# A helical minibinder against a bacterial Knr4/Smi1-like protein

The target is a bacterial Knr4/Smi1-like domain-containing protein, and the starting design is a helical minibinder of 88 residues. All structures and changes in binding described here are computed, and none has been measured experimentally.

Target: MSVNIEKIIQLQKRLNVIFPQLYFDFLCEIEDGDVFEVEGSGICIYSCSDLEERNQTYQINEFEPNYFLIGQDGDLGYFVKTDSPDDNSIFSNDLGALGSLEMKKEANDIFDFAKGILLIDR

Starting design: KLYEKLGIDIKNKGSIEILLEMLEKIKEEMGDEELYKQIKEAIEEYIENFREGLKEKEDIIPNQKERKKYTREKLEEFLDNIEKMLYN

This is the structural model for those sequences.
Amino acid sequence: MSVNIEKIIQLQKRLNVIFPQLYFDFLCEIEDGDVFEVEGSGICIYSCSDLEERNQTYQINEFEPNYFLIGQDGDLGYFVKTDSPDDNSIFSNDLGALGSLEMKKEANDIFDFAKGILLIDR
Amino acid sequence: KLYEKLGIDIKNKGSIEILLEMLEKIKEEMGDEELYKQIKEAIEEYIENFREGLKEKEDIIPNQKERKKYTREKLEEFLDNIEKMLYN
Repeated sequence: MSVNIEKIIQLQKRLNVIFPQLYFDFLCEIEDGDVFEVEGSGICIYSCSDLEERNQTYQINEFEPNYFLIGQDGDLGYFVKTDSPDDNSIFSNDLGALGSLEMKKEANDIFDFAKGILLIDR
Repeated sequence: KLYEKLGIDIKNKGSIEILLEMLEKIKEEMGDEELYKQIKEAIEEYIENFREGLKEKEDIIPNQKERKKYTREKLEEFLDNIEKMLYN
């Protein structure tokens, strides 16, 4: 089932975050309740229903308050910025080093990321 | 592997998620409350250390994919120790 747009809006209000527009659009398009698997990789992108619990589990608000966890591949996490709503970039970081290591930009937006169109900087 | 014995799927999951699922499974199955408390404390300490980061390891292992492999290997070592506590 597609997510209700109001559910995403209420999540943003409850968490006091503003998602980048393209990420908001992506959440509206994917099946809520299932992860979106990026083909050919181990990367999973969360649906709206999982976002709050995933960010609580990894204490993102404490360690990376200007980012929001949107997916993972084992101990490697993927993020959007929440302090720059016009920046649609996707970032990565070690989930064991949040607050200690710099974020790495992986893709220009969530749609490129979901298709595996990544920046060549690894 | 301990997670296999407990019936836990680790695909795409990180260390914290796996440890929390394991702790819940062990809680359901343990009859020895003191041993459970010891395992719980060990897991909580591991999670706290994990959340404090791997900055020193970035200097030694600068590649993200290699650090991901490293953290999985450390998890496996830790779980071997927990398994020994559970089964001697």

The binder meets the target with a loop and three helices. Its loop residue N12 rests on target C44, while I16 and E17 in its second helix lie against target Y58. E17 also forms a salt bridge with target R54. The third helix lays F50, R51, K55 and E58 along a surface that includes target F63, G96, S100 and L101. From the fourth, Q64 hydrogen-bonds to target S92, and R67 and K68 pair with target D94 and D73. Binder S15 and T71 both hydrogen-bond to target D75.

Each candidate is compared with the baseline, the best design so far. Replacements always refer to binder residues.

## S15N and L54E

This candidate is predicted to bind much more weakly. In the baseline, binder S15 holds target D75 through both backbone and side chain, while L54 only grazes target G96 and A97. The candidate has no reliable placement, so its contacts are unknown. Asparagine may fit the serine's site poorly, or glutamate may be repelled by nearby target D94.

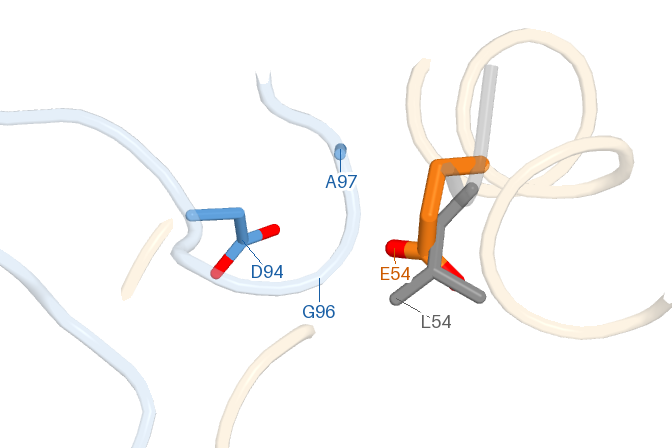
L54E near target D94, G96 and A97, with the old side chain gray, the new one orange and target residues blue. These views use one predicted model apiece and draw its polar contacts as dashes; the text follows the consensus of the predictions, so the two can differ.

## F50I and Q64K

The pair brings a predicted loss and an uncertain binding mode. Binder F50 ordinarily lies on target D75 and G96, and Q64 rests on target L76 while hydrogen-bonding to S92. Isoleucine lacks the ring's flat face, and lysine cannot accept a hydrogen bond as an amide can. Either difference could matter.

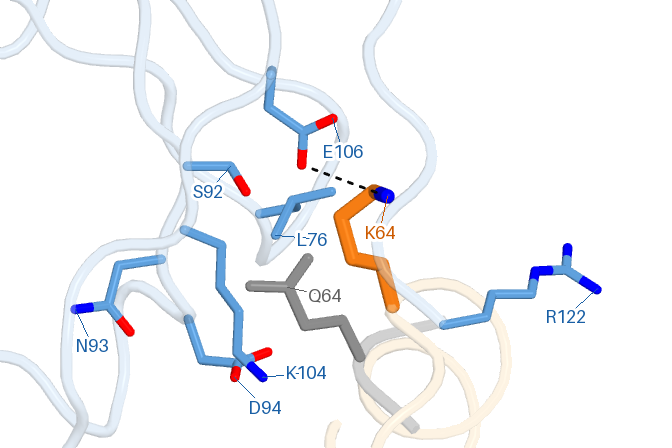
Q64K with target L76, S92, D94 and K104.

## K13R and I16V

Predicted affinity decreases. Binder K13, in the loop, only skims target Q72 and G74, whereas I16 leans on target Y58. Arginine keeps the charge and valine removes just one carbon, yet the model cannot place this candidate with confidence. The baseline contacts do not readily explain this.

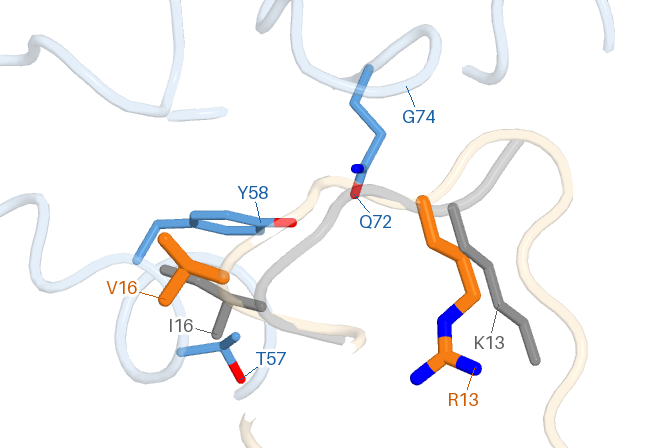
K13R and I16V beside target T57, Y58, Q72 and G74.

## N12L and I16M

These replacements come out behind in the prediction. Binder L12 still rests on target C44, as the asparagine does, but M16 is left scarcely in contact with target Y58. Looser packing against the tyrosine may contribute, as may exchanging a polar loop residue for a hydrophobic one.

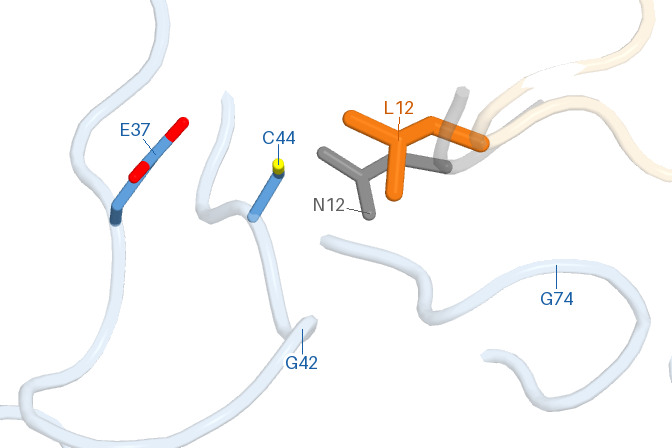
N12L among target E37, G42, C44 and G74.

## E17R and L54I

A large predicted loss follows, with no dependable docking arrangement. Binder E17 normally pairs with target R54 and hydrogen-bonds to target Y58 and Q72. Arginine would put one positive charge against another. That seems a likelier cause than reshaping the lightly engaged binder L54, although the two are not separated.

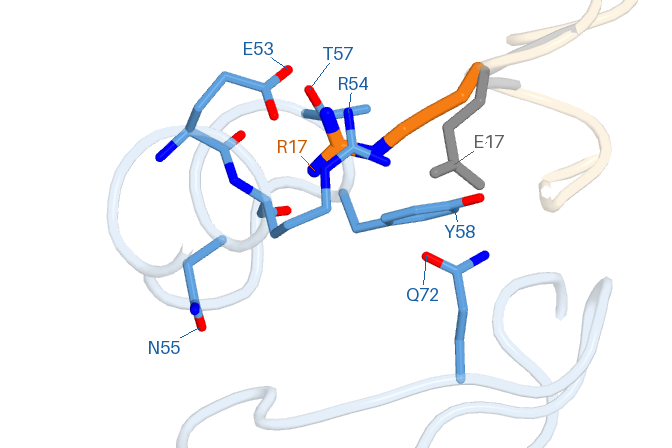
E17R near target R54, Y58 and Q72, with the variant laid onto the earlier design's pose.

## R51V and E58V

This pair is predicted to destabilize the complex greatly. In the third helix, binder R51 reaches target F63 and hydrogen-bonds to Q59, while binder E58 lies against target L101. The candidate's position is unresolved. Valine is short and a poor helix former, so two of them could cost both reach and helical stability.

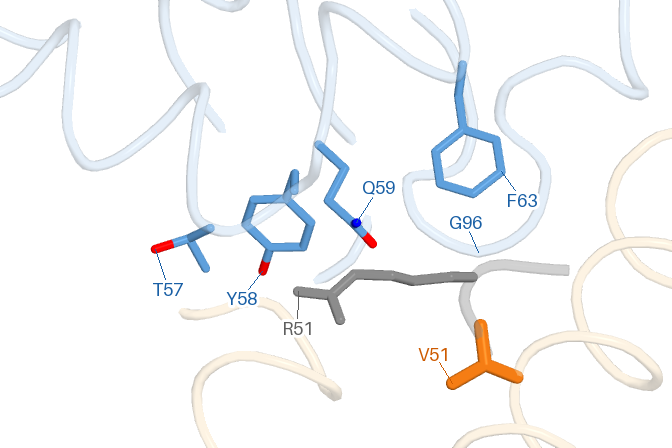
R51V near target Q59, F63 and G96, with the variant superposed on the earlier design's pose.

## E17A and R67Q

Predicted affinity falls steeply, and no trustworthy arrangement emerges. Binder E17 pairs with target R54 and binder R67 with target D94, and neither alanine nor glutamine can sustain a salt bridge. This second setback involving E17 suggests that its carboxylate matters, though R67Q could share the cost.

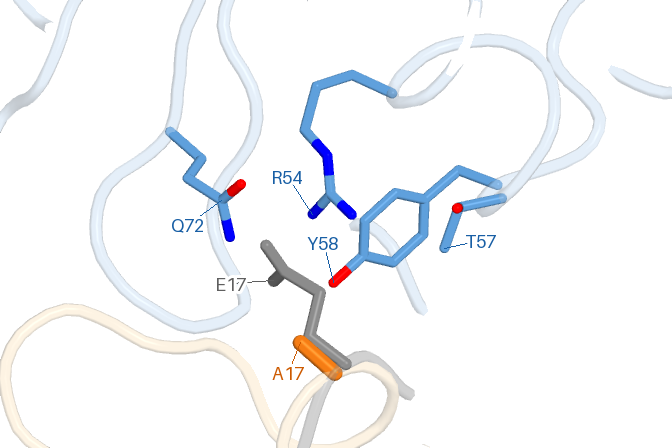
E17A beside target R54, Y58 and Q72, with the variant placed in the earlier design's pose.

## S15V and L54A

The candidate falls far behind in the prediction and cannot be positioned reliably. Valine has no hydroxyl to offer target D75, and alanine would retreat from the leucine's faint contact with target G96 and A97. Together with S15N, this hints that binder position 15 needs a small hydrogen-bond donor, but both candidates also alter position 54.

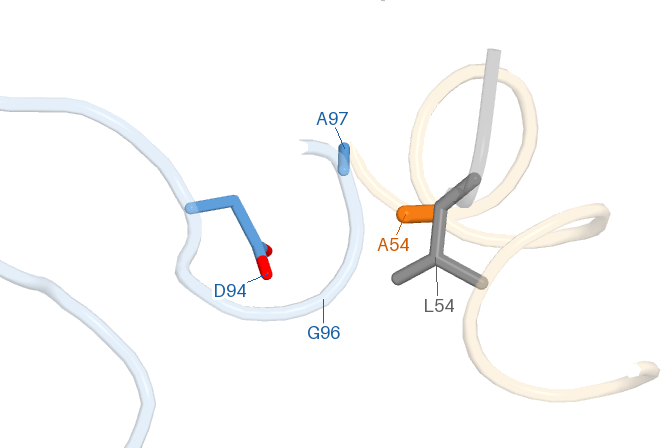
L54A with target D94, G96 and A97.

## K68E and R72Y

Binding is predicted to be much weaker, and its geometry is uncertain. Binder K68 forms a salt bridge with target D73, while binder R72 just brushes target G74 and D75. The replacements remove positive charge facing an acidic patch and add a carboxylate, making repulsion a plausible cause.

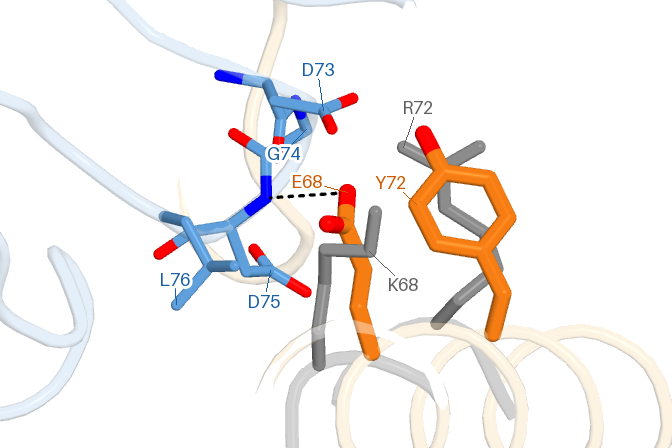
K68E and R72Y facing target D73, G74, D75 and L76.

## Q64K and K68A

The result is a large predicted loss, again without a credible placement. Alanine cannot keep binder K68's salt bridge to target D73, and lysine displaces the amide that bonds to target S92. Net charge is unchanged, which suggests that the location of a charge matters on the binder's fourth helix.

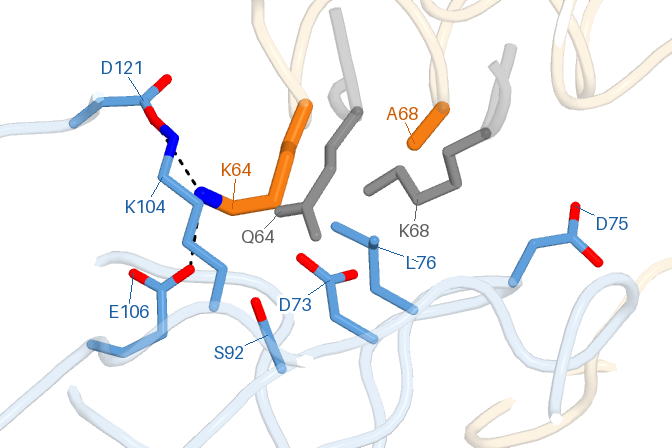
Q64K and K68A near target D73, L76, S92 and K104.

## R51Y and T71K

Predicted affinity drops sharply, leaving the binding mode undetermined. Tyrosine puts a rigid ring where binder R51 extends toward target Q59 and F63. Lysine replaces the compact T71, which touches and hydrogen-bonds to target D75. Although its charge complements aspartate, lysine may be too long for this site.

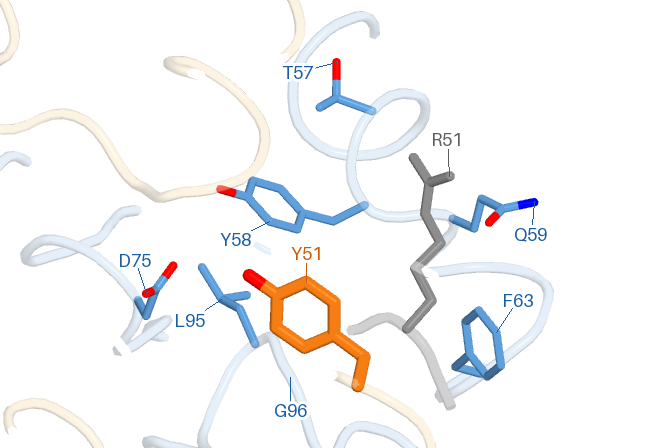
R51Y near target Q59, F63 and G96, with the variant overlaid on the earlier design's pose.

## G14S and R67A

This candidate is predicted to bind more tightly. Binder G14, in the loop, makes only glancing contacts, whereas S14 hydrogen-bonds to target Y58 and fits against Y58 and D75. Binder A67 gives up the salt bridge and hardly reaches target D94, while K68 gains contact with target L76.

The serine may anchor the loop, or removing the arginine may let the binder settle differently. Either way, the R67 salt bridge appears dispensable here. Both replacements enter the baseline.

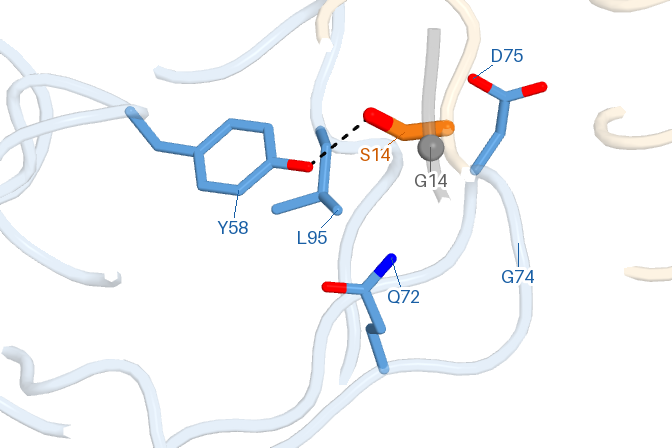
G14S with target Y58, Q72, G74, D75 and L95.

## I16V and R51Q

The pair is predicted to bind more weakly than the new baseline. There, binder R51 lies on target F63, A97 and S100 and hydrogen-bonds to the backbone of L98. Q51 keeps A97 and S100 but loses F63 and bonds to the backbone of G96 instead.

Binder V16 leaves target Y58, and E17 loses its packing on Y58 and its bond to target Q72. New contacts from binder S14 to target L95 and from F50 to target D94 apparently do not compensate.

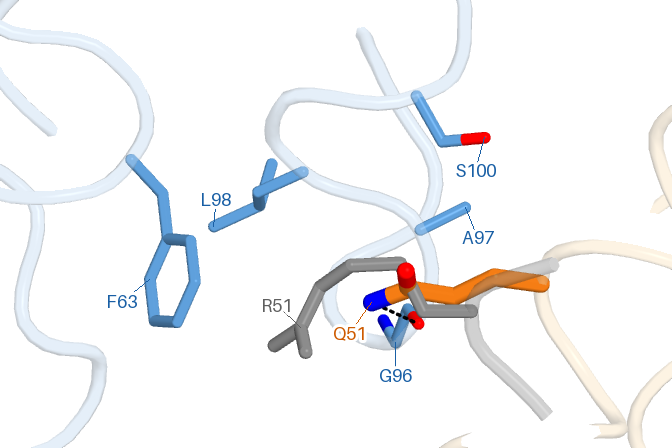
R51Q among target F63, G96, A97, L98 and S100.

## L20V and L54Q

Predicted affinity is essentially unchanged. Shortening binder L20, in the second helix, removes only a marginal contact with target T57. Binder L54 lies on target D94, A97 and L101 in this baseline, and glutamine trades the latter two for a hydrogen bond to D94.

Elsewhere, binder K11 gains a salt bridge to target E37, while I16 leaves target Y58 and R51 leaves target F63. Gains and losses seem to balance, and the baseline stands.

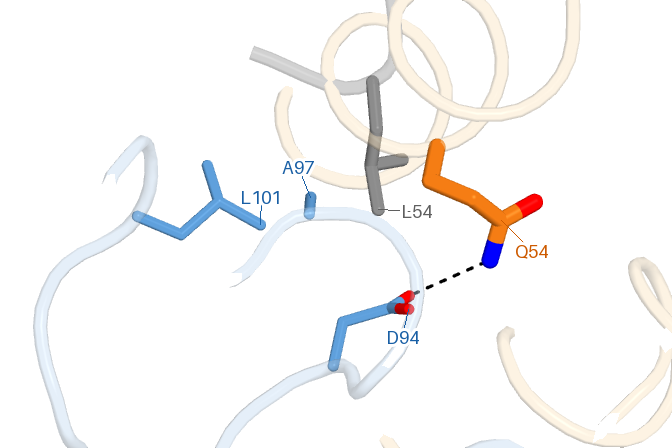
L54Q beside target D94, A97 and L101.

## R51K and L54G

These replacements are predicted to destabilize the complex. The binder shifts, with K51 resting on target Q59 in place of the arginine's broader contacts. G54 makes backbone hydrogen bonds to target G96 and S100 but has no side chain to cover D94, A97 and L101.

Binder E17 also separates from target Y58, and K55 from target L101. Glycine may allow a closer local approach at the expense of the wider fit.

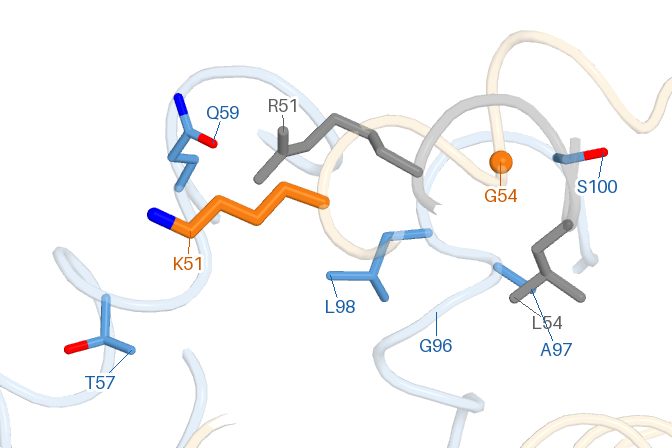
R51K and L54G near target Q59, G96, A97 and S100, with the old binder laid onto the new pose.

## F50Y and R51E

This pair yields a large predicted gain. Binder Y50 keeps the phenylalanine's contact with target G96 and adds packing and a hydrogen bond to target D94. Binder E51 gives up target F63 and L98 but stays on A97 and S100, with a hydrogen bond to the serine.

Binder N12 now touches target C44 and Q72 and bonds through its backbone to target R54, although S14 loses some contacts and I16 leaves target Y58. Tyrosine's hydroxyl suits an aspartate, and glutamate can accept a serine's hydrogen bond, so both may contribute. Neither is tested alone, and they are carried forward together.

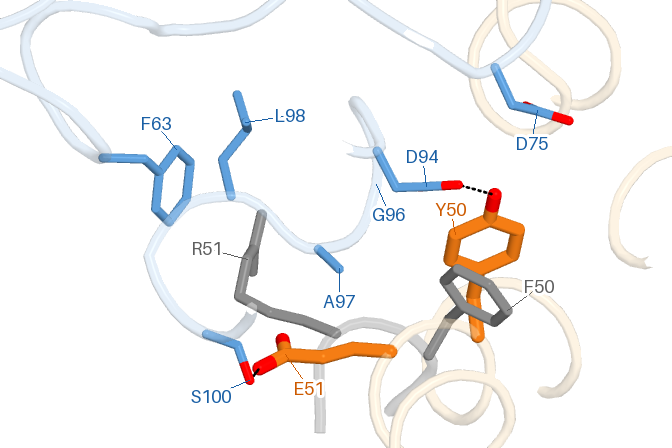
R51E and F50Y with target D94, G96, A97 and S100.

## E58R and R72F

The prediction shows no appreciable change. Binder E58 now hardly meets target L101; arginine lies against it but brings a positive charge close to target K104. Binder F72 forfeits the salt bridge that R72 makes with target D75 in this baseline. Added packing may offset the poorer electrostatics, and neither replacement is kept.

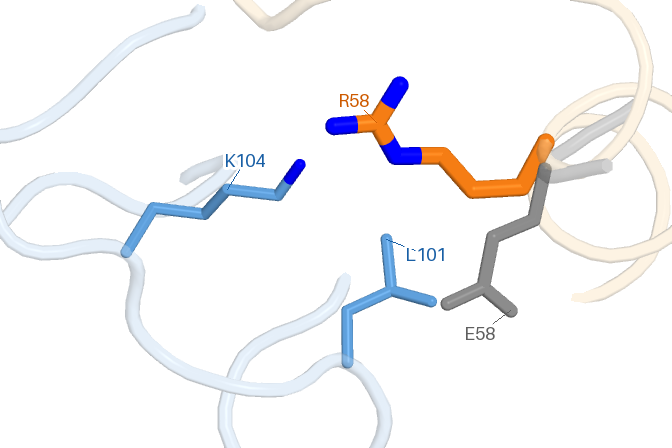
E58R next to target L101 and K104.

## The resulting design

The best design carries G14S, F50Y, R51E and R67A. It is predicted to bind much more tightly than the starting design, and its interface is modelled with confidence.

Final design: KLYEKLGIDIKNKSSIEILLEMLEKIKEEMGDEELYKQIKEAIEEYIENYEEGLKEKEDIIPNQKEAKKYTREKLEEFLDNIEKMLYN

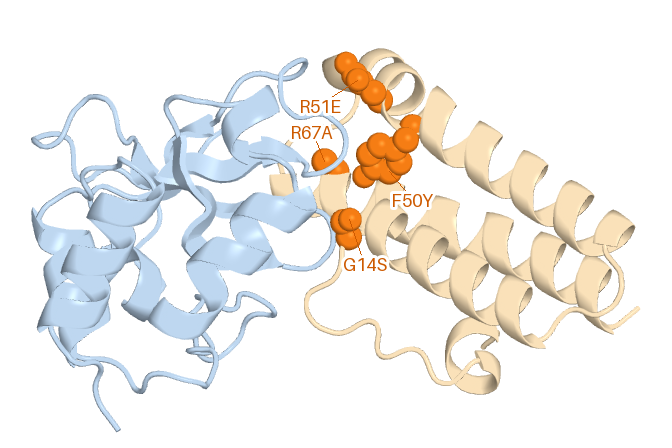
The whole final complex, with the target pale blue, the binder pale orange and side chains that differ from the start as orange spheres.

## What this target wants from a binder

The predictions favor small hydroxyl side chains at binder positions 15 and 71 for target D75, glutamate at 17 for target R54 and Y58, and lysine at 68 for target D73. They also favor glutamine at 64 against target L76 and S92. In the binder's loop, N12 and S14 supply backbone hydrogen bonds around target R54, Y58 and Q72.

On the third helix, the preferred combination is tyrosine at 50, bonding to target D94, and glutamate at 51, bonding to target S100. Binder L54 and K55 cover target L101. Glutamine at 54 appears tolerable, and the salt bridges from binder positions 67 and 72 appear optional.

The predictions discourage removing or reversing the charges at 17 and 68, replacing the hydroxyls at 15 and 71, and placing lysine at 64 or glycine at 54. Because every replacement comes with a partner, these preferences are inferences from pairs. They point to polar groups of suitable length in specific places, more than to simply adding positive charge against an acidic target.